The starting design was a nanobody modelled against a largely helical face of HepT, an mRNA nuclease from Shewanella oneidensis.

Target sequence: MNDIIINKIATIKRCIKRIQQVYGDGSQFKQDFTLQDSVILNLQRCCEACIDIANHINRQQQLGIPQSSRDSFTLLAQNNLITQPLSDNLKKMVGLRNIAVHDYQELNLDIVVHVVQHHLEDFEQFIDVIKAE

Starting nanobody: ELQLVESGGGLVQAGGSLTVSCAASGRISEYAGFAWSRQAPGKERELVAGIFWGVLIRYADTVKGRFTISRDNAKNTLYLQMNSLKPEDTAMYYCAAGDGIGVSDVAGYEYWGQGTQVTVSG

Predicted complex (target, then binder):
């Protein structure tokens, strides 16, 4: 497995662990801007690392040149390297990251809570699929 | 490019019901947000209803209890069921999609349909 991909996987794992540590049981999340900033930053880093892995694989396997961050996952799914449901979820994660970067004050914390509670596994699933290659 | 095409608009009597649909050219399950907006003559476009990450639903106060947003991922179609219609609901109804998880009318919505006219008489 390529050293670039190994480093990005390690980044994702560290960020997930940090999110889980900072979020805790979630009881303080909506009242504490420092917790919010840390969780959102680490979600952004997870998403960017997944995009970087996808771009690297697309180039290495000559699957195409993605036209956007979302397109990077489309190419993987079209070539059966990830499932369509996983691709859909990673594309939605790109959307969350884009709002976090460009319209942070518009970000709905209920969606961040939903992602932390139910969608951190999407990053783990992506790692598992990439390792099996 | 995602294309959105609204349909189902028309003339309806006050107190009546109408369902408008939005057909998408691609997989709607991959987009974070979907919304219905409307624009009455001489007014600014306003968000009517939104569905986010498939689970979080918001309505404008003026339509709560009367309108229901839903989606069918298998058909790549969004719906707005409008009950207890009032003359002030008369507007062009637009479907939108994108990363929109904000509270503003247009933040994060990259794709818009051409609209379908809903006219409530009497």
């Amino acid at each position: 497995m390529n050293d670039i991909i190994i480093n990005k996987i390690a980044t994702i794992k560290r960020c997930i662990k940090r999110i889980q540590q900072v979020y805790g049981d979630g009881s303080q999340f909506k009242q504490d801007f420092t917790l919010q900033d840390s969780v959102i930053l680490n979600l952004q880093r997870c998403c960017e690392a997944c995009i970087d892995i996808a771009n690297h694989i697309n180039r290495q396997q000559q699957l195409g040149i993605p036209q956007s961050s979302r397109d990077s996952f489309t190419l993987l799914a079209q070539n059966n390297l990830i499932t369509q449901p996983l691709s859909d979820n990673l594309k939605k994660m790109v959307g969350l990251r884009n709002i976090a970067v460009h319209d942070y004050q518009e970000l709905n914390l209920d969606i961040v809570v939903h992602v932390v509670q139910h969608h951190l596994e999407d990053f783990e699933q992506f790692i598992d699929v990439i390792k099996a290659e | 490019e995602l294309q959105l095409v609204e349909s189902g608009g028309g003339l309806v009597q006050a107190g009546g019901s109408l369902t408008v649909s939005c057909a998408a050219s691609g997989r709607i399950s991959e987009y974070a947000g979907f919304a219905w907006s409307r624009q009455a003559p001489g007014k600014e476009r306003e968000l009517v209803a939104g569905i986010f990450w498939g689970v979080l639903i918001r309505y404008a106060d003026t339509v709560k209890g009367r309108f229901t947003i839903s989606r069918d991922n298998a058909k790549n179609t969004l719906y707005l069921q409008m009950n207890s219609l009032k003359p002030e609901d008369t507007a062009m109804y637009y479907c939108a999609a994108g990363d929109g998880i904000g509270v503003s009318d247009v933040a994060g919505y990259e794709y818009w349909g051409q609209g379908t006219q809903v006219t409530v008489s009497g």

Residues are numbered sequentially along each chain, not by an antibody scheme. All structures, and all gains, losses and ties, were computed rather than measured.

In the binder's CDR1, Arg27 formed a salt bridge with target Asp88, and Glu30 with target Arg70 and Lys91. In CDR2, Trp53 lay against target Lys92, Met93, Ile111, His114, Val115 and His119. In CDR3, Asp99 paired with target Arg70, while Ile101 covered a hydrophobic patch of target Ile99, Leu107 and Ile111.

## Trial 1

I57P, R58K, I101F and S104T left the ranking essentially unchanged, so the start remained the working design. Binder Lys58 gained a salt bridge to target Asp110, but the phenylalanine lost isoleucine's contacts with target Leu107 and Ile111. These effects may have cancelled.

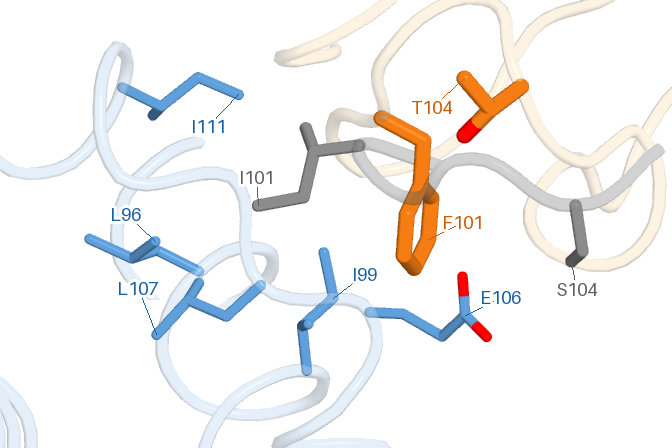
I101F and S104T near target Ile99, Glu106 and Ile111, with old side chains gray, new ones orange and target residues blue. In every panel, a dashed line is a polar contact in that particular model; some don't hold up in repeat predictions, and the text doesn't count them.

## Trial 2

With E30R, Y31D and R58L, the modelled interface improved, and this became the working design. The pose shifted, and CDR1 lost its salt bridges. In exchange, binder Leu58 met target Ile111, a suitable nonpolar partner, while binder Trp53 hydrogen-bonded to target Asn89 and His119. The new aspartate made a backbone hydrogen bond with target Lys92. No single substitution could be credited.

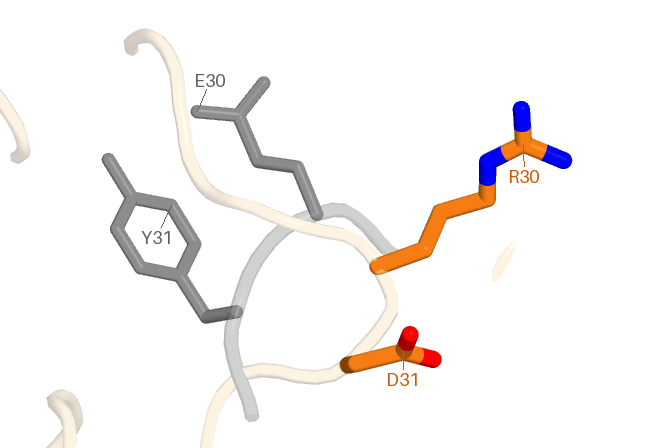
E30R and Y31D, with the old binder laid onto the new pose.

## Trial 3

A32W, W53L and G108E made binding far less likely, by the model. No reliable pose emerged. Leucine cannot make the indole's hydrogen bonds to target Asn89 and His119, though added bulk near target Lys92 and Arg70 may also have mattered.

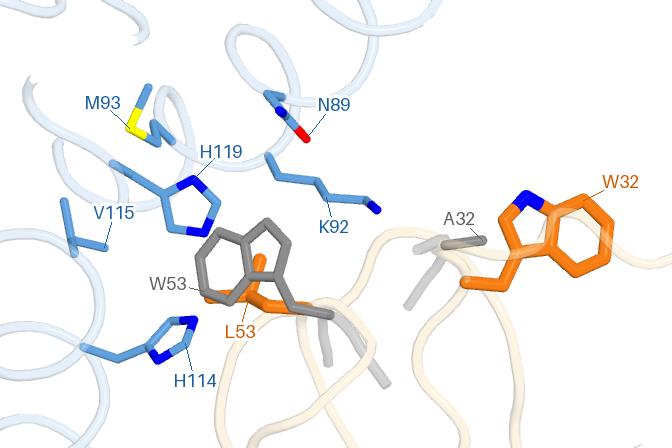
W53L and A32W, with target Asn89, Lys92, His114 and His119.

## Trial 4

The variant carrying A32Q, W53S and L58R ranked far worse. The model could not place it with confidence. Plausibly, serine was too small to replace the tryptophan's broad surface, and arginine suited target Ile111 less than leucine had.

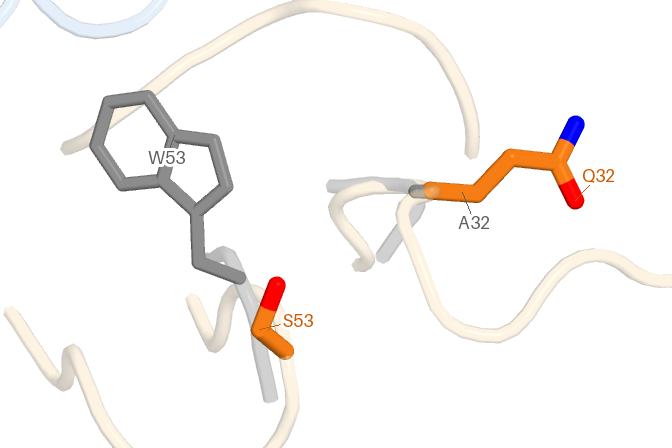
W53S and A32Q, with the old binder superimposed on the new pose.

## Trial 5

After G33A, L58K, D105S and A107S, the modelled interface deteriorated sharply. The substitutions removed a leucine from target Ile111 and an aspartate paired with target Arg70, but the new pose was too uncertain to show which loss mattered.

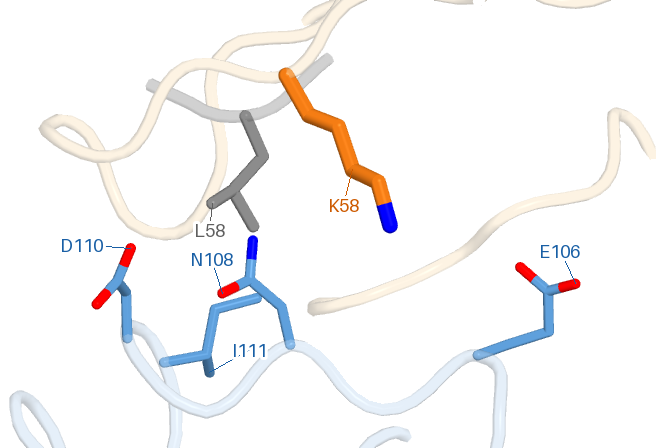
L58K, with target Asn108, Asp110 and Ile111.

## Trial 6

G33I, L56I, L58K and A107S made the modelled interaction much weaker. Again there was no dependable pose. Binder Gly33 had grazed target Lys92, so a branched side chain there may have lacked room.

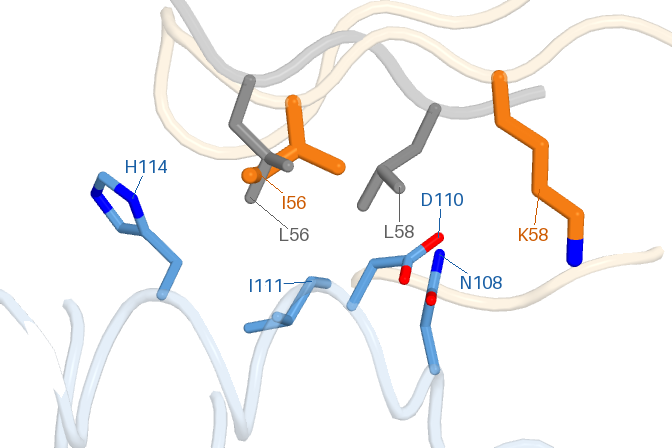
L56I and L58K, with target Asp110, Ile111 and His114.

## Trial 7

Combining L58K, I101M and D105S gave a far worse ranking. All three replaced residues had touched the target, between them reaching its Arg70, Gly95 and Ile111. Without a trustworthy new pose, the cause stayed unresolved.

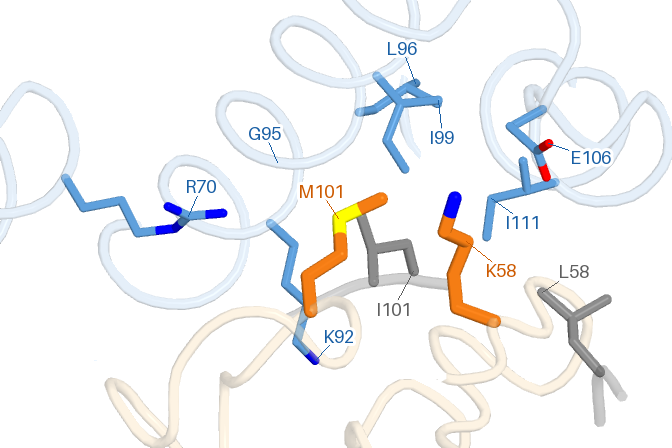
I101M and L58K, with target Gly95, Leu96, Ile99 and Ile111.

## Trial 8

R30E, D31F, L56I and D105S made the modelled interaction stronger, and all four entered the working design. The pose shifted, restoring the salt bridges from binder Glu30 to target Arg70 and Lys91, and from binder Arg27 to target Asp88. Binder Phe31 rested on target Arg70, and the new serine on target Glu106. Charge pairing in CDR1 may have outweighed the loss of binder Trp53's hydrogen bonds.

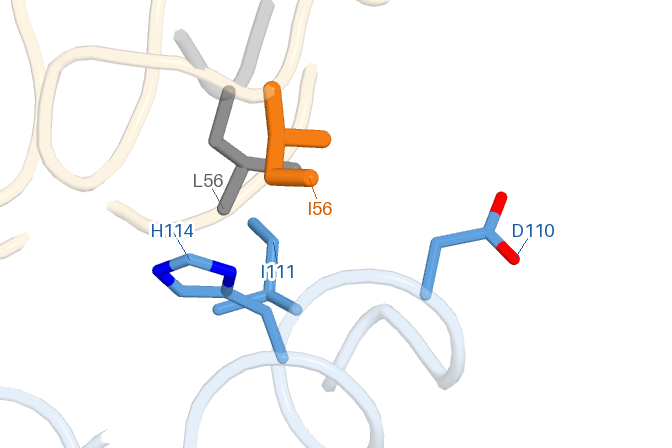
L56I, with target Asp110, Ile111 and His114.

## Trial 9

With L58K, G100S, I101F and V103S, the design was far less likely to bind, by the model. Binder Phe101 reached target Gly95 and Leu96 but left Leu107, and binder Lys58 only brushed target Asn108. These modest changes did not explain so large a drop.

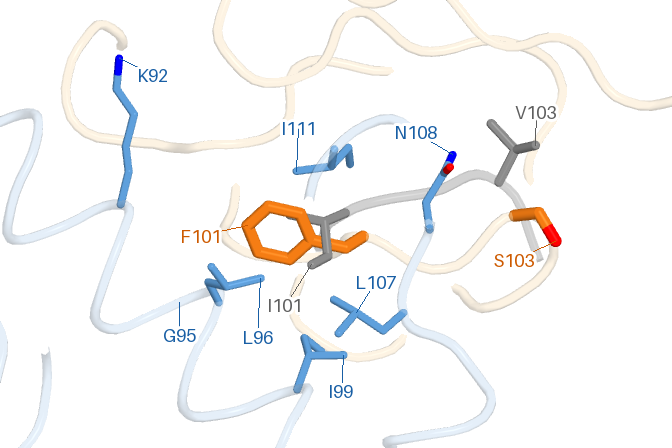
I101F and V103S, with target Gly95, Leu96, Ile99 and Leu107.

## Trial 10

F52Y and I101M improved the modelled interface and were carried into the working design. Binder Met101 kept isoleucine's partners, added target Leu96 and formed a backbone-to-backbone hydrogen bond with target Asn108. Binder Tyr52 stayed on target Ile111, rejoined there by binder Leu58. Flexible methionine may have fitted the hydrophobic patch better, but it was never tested alone, and trial 7 suggested that context mattered.

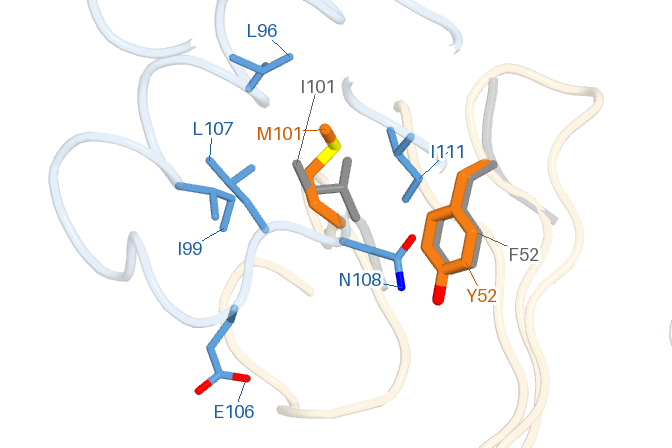
I101M and F52Y, with target Leu96, Ile99, Asn108 and Ile111.

## Trial 11

F31Q, D99E and S105N ranked worse than the working design. Binder Glu99 preserved the salt bridge to target Arg70 and added a hydrogen bond to target Asn98. However, glutamine scarcely reached that arginine, and binder Arg27 lost its bridge to target Asp88, suggesting a looser CDR1.

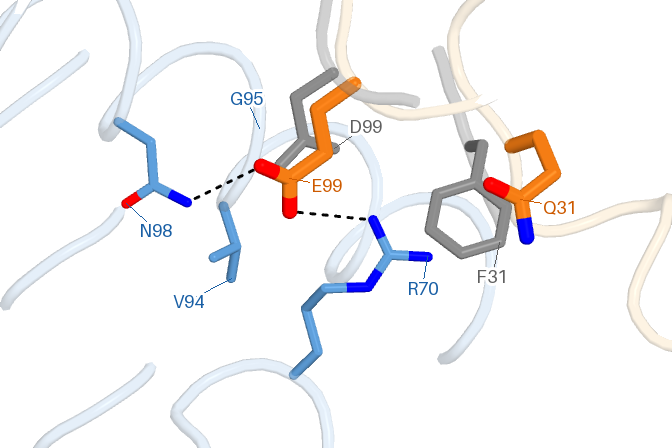
D99E and F31Q, with target Arg70, Gly95 and Asn98.

## Trial 12

Under I57P, L58R and M101A, the modelled interaction became much weaker. Binder Ala101 fell short of target Leu96, Ile99 and Leu107, and binder Glu30 lost its salt bridge to target Arg70. A new bridge from binder Arg58 to target Asp110 apparently could not compensate.

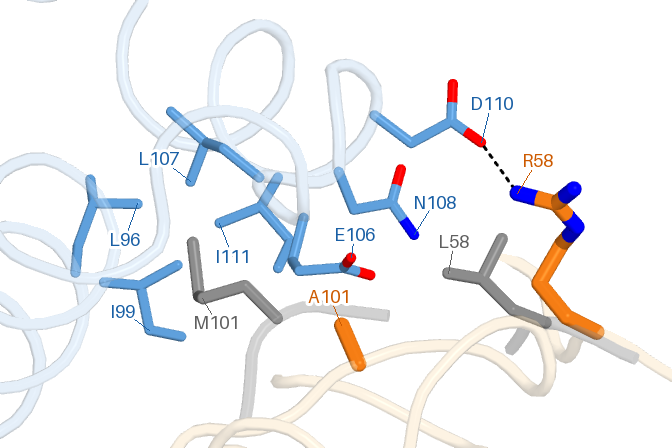
M101A and L58R, with target Leu96, Ile99, Leu107 and Asp110.

## Trial 13

S29N, W53E and V55S caused the modelled interface to deteriorate. Binder Glu53 paired with target Lys92 and hydrogen-bonded to target His119, but gave up target Met93 and Val115. The other two new residues made only glancing contact. Polar bonds seemed a poor exchange for nonpolar packing here.

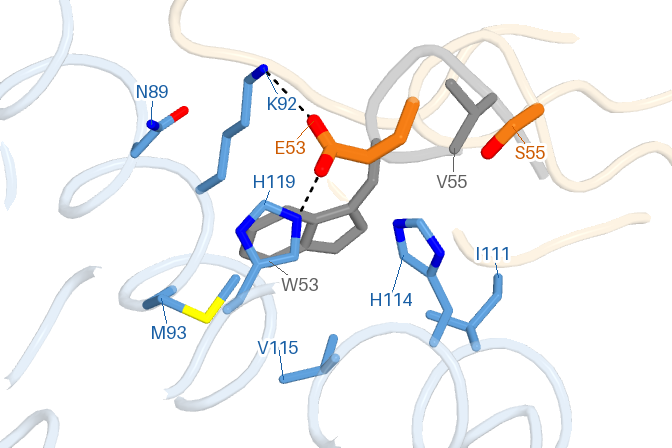
W53E and V55S, with target Lys92, Met93, His114 and His119.

## Trial 14

The set S29N, E30W, F31Q and M101W ranked far worse. Binder Trp101 retained methionine's contacts, which pointed toward CDR1 as a cause. There, uncharged Trp30 could not form salt bridges with target Arg70 and Lys91, and the phenylalanine's packing was gone.

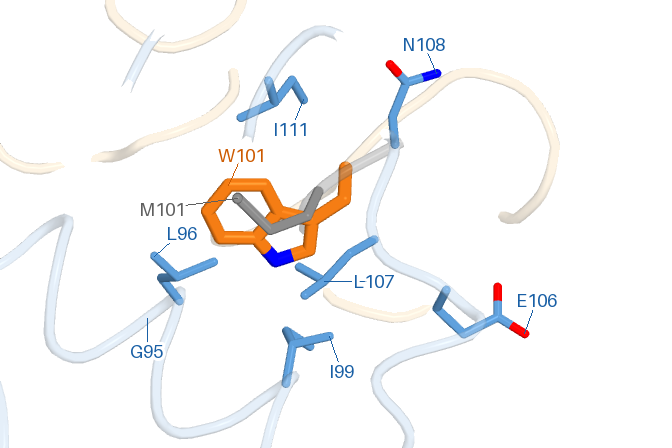
M101W, with target Leu96, Ile99, Leu107 and Ile111.

## Trial 15

S29K, E30D, W53M and A107Y made binding less likely, by the model. The shorter binder Asp30 kept the salt bridge to target Lys91 but lost the one to Arg70, while binder Met53 missed target His114 and Val115. The new tyrosine's wider contact apparently did not offset this.

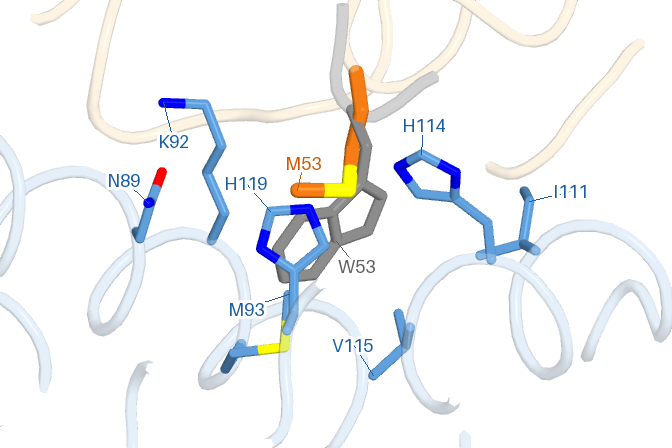
W53M, with target Lys92, Met93, His114 and Val115.

## Trial 16

With L58R and D99E, the modelled interaction got weaker. Binder Arg58 bonded to target Asn108 and Asp110, but target Arg70 lost both its salt bridge to binder position 99 and its contact with binder Phe31. Glutamate had kept that bridge in trial 11, so length alone was an incomplete explanation.

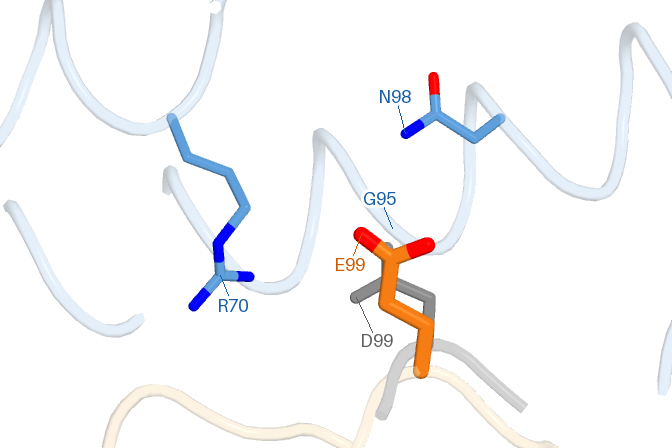
D99E, with target Arg70, Gly95 and Asn98.

## Trial 17

W53I and V55T together ranked worse. Binder Ile53 touched all the tryptophan's partners, and binder Thr55 hydrogen-bonded to target His114, so local contacts did not explain the result. Farther away, binder Glu30 lost its bonds to target Arg70, perhaps because the nanobody sat differently.

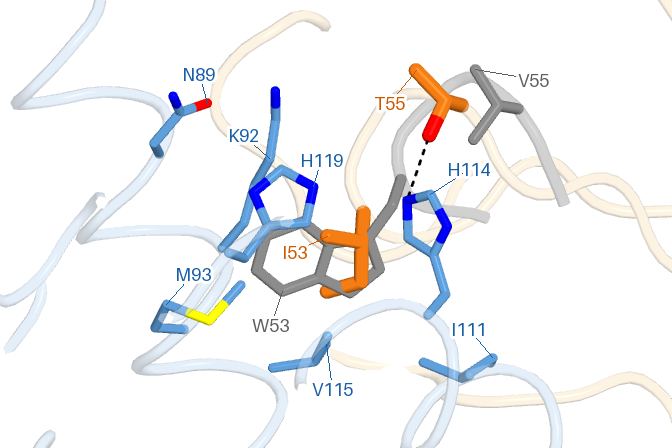
W53I and V55T, with target Met93, His114, Val115 and His119.

## Trial 18

Following L58K, M101G and G102A, the modelled interface deteriorated. Binder Gly101 held the backbone hydrogen bond with target Asn108 but had no side chain to cover the hydrophobic patch, a likely cost. Binder Lys58 paired with target Asp110, while binder Glu30 lost its bonds to target Arg70.

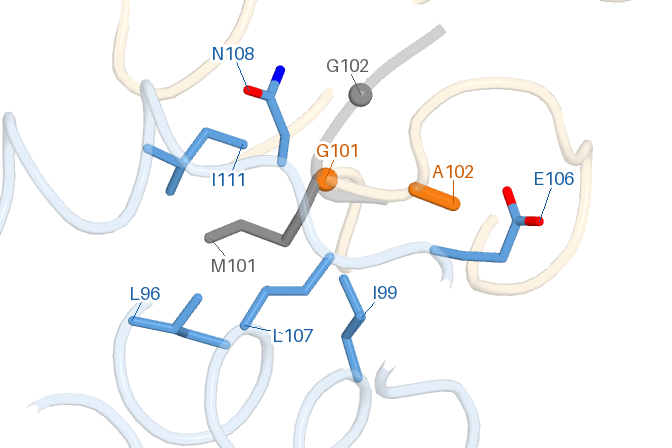
M101G and G102A, with target Leu96, Ile99, Leu107 and Asn108.

## The resulting design

The best design came from trial 10. It carried Y31F, F52Y, L56I, R58L, I101M and D105S relative to the start, ranked far better than it, and had a confidently predicted interface.

Final sequence: ELQLVESGGGLVQAGGSLTVSCAASGRISEFAGFAWSRQAPGKERELVAGIYWGVIILYADTVKGRFTISRDNAKNTLYLQMNSLKPEDTAMYYCAAGDGMGVSSVAGYEYWGQGTQVTVSG

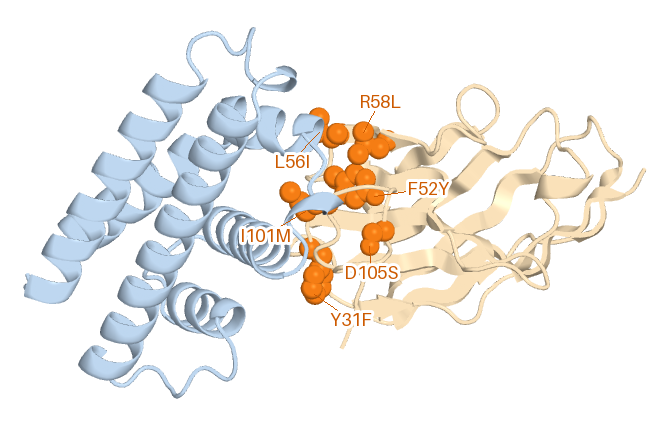
The whole final complex, with the target pale blue, the binder pale orange and side chains that differ from the start as orange spheres.

## What the predictions favored

Because substitutions always came in groups, preferences at single positions remained inferences. At the target's charged patch of Arg70, Asp88 and Lys91, the predictions favored binder Arg27, Glu30 and Asp99, with an aromatic ring at position 31, although the shifted pose of trial 2 managed without the CDR1 salt bridges.

They also favored two hydrophobic anchors. Binder Trp53 spanned target Lys92, Met93, His114, Val115 and His119, and every variant replacing it ranked lower. Binder position 101 suited a long, flexible nonpolar side chain against target Leu96, Ile99, Leu107 and Ile111. Binder Tyr52, Ile56 and Leu58 completed the packing around target Ile111.

The predictions argued against shrinking either anchor, shortening or neutralizing binder Glu30, and lengthening binder Asp99. They also favored keeping binder position 58 nonpolar: every variant that exchanged its leucine for lysine or arginine ranked lower, even when it gained a salt bridge to target Asp110.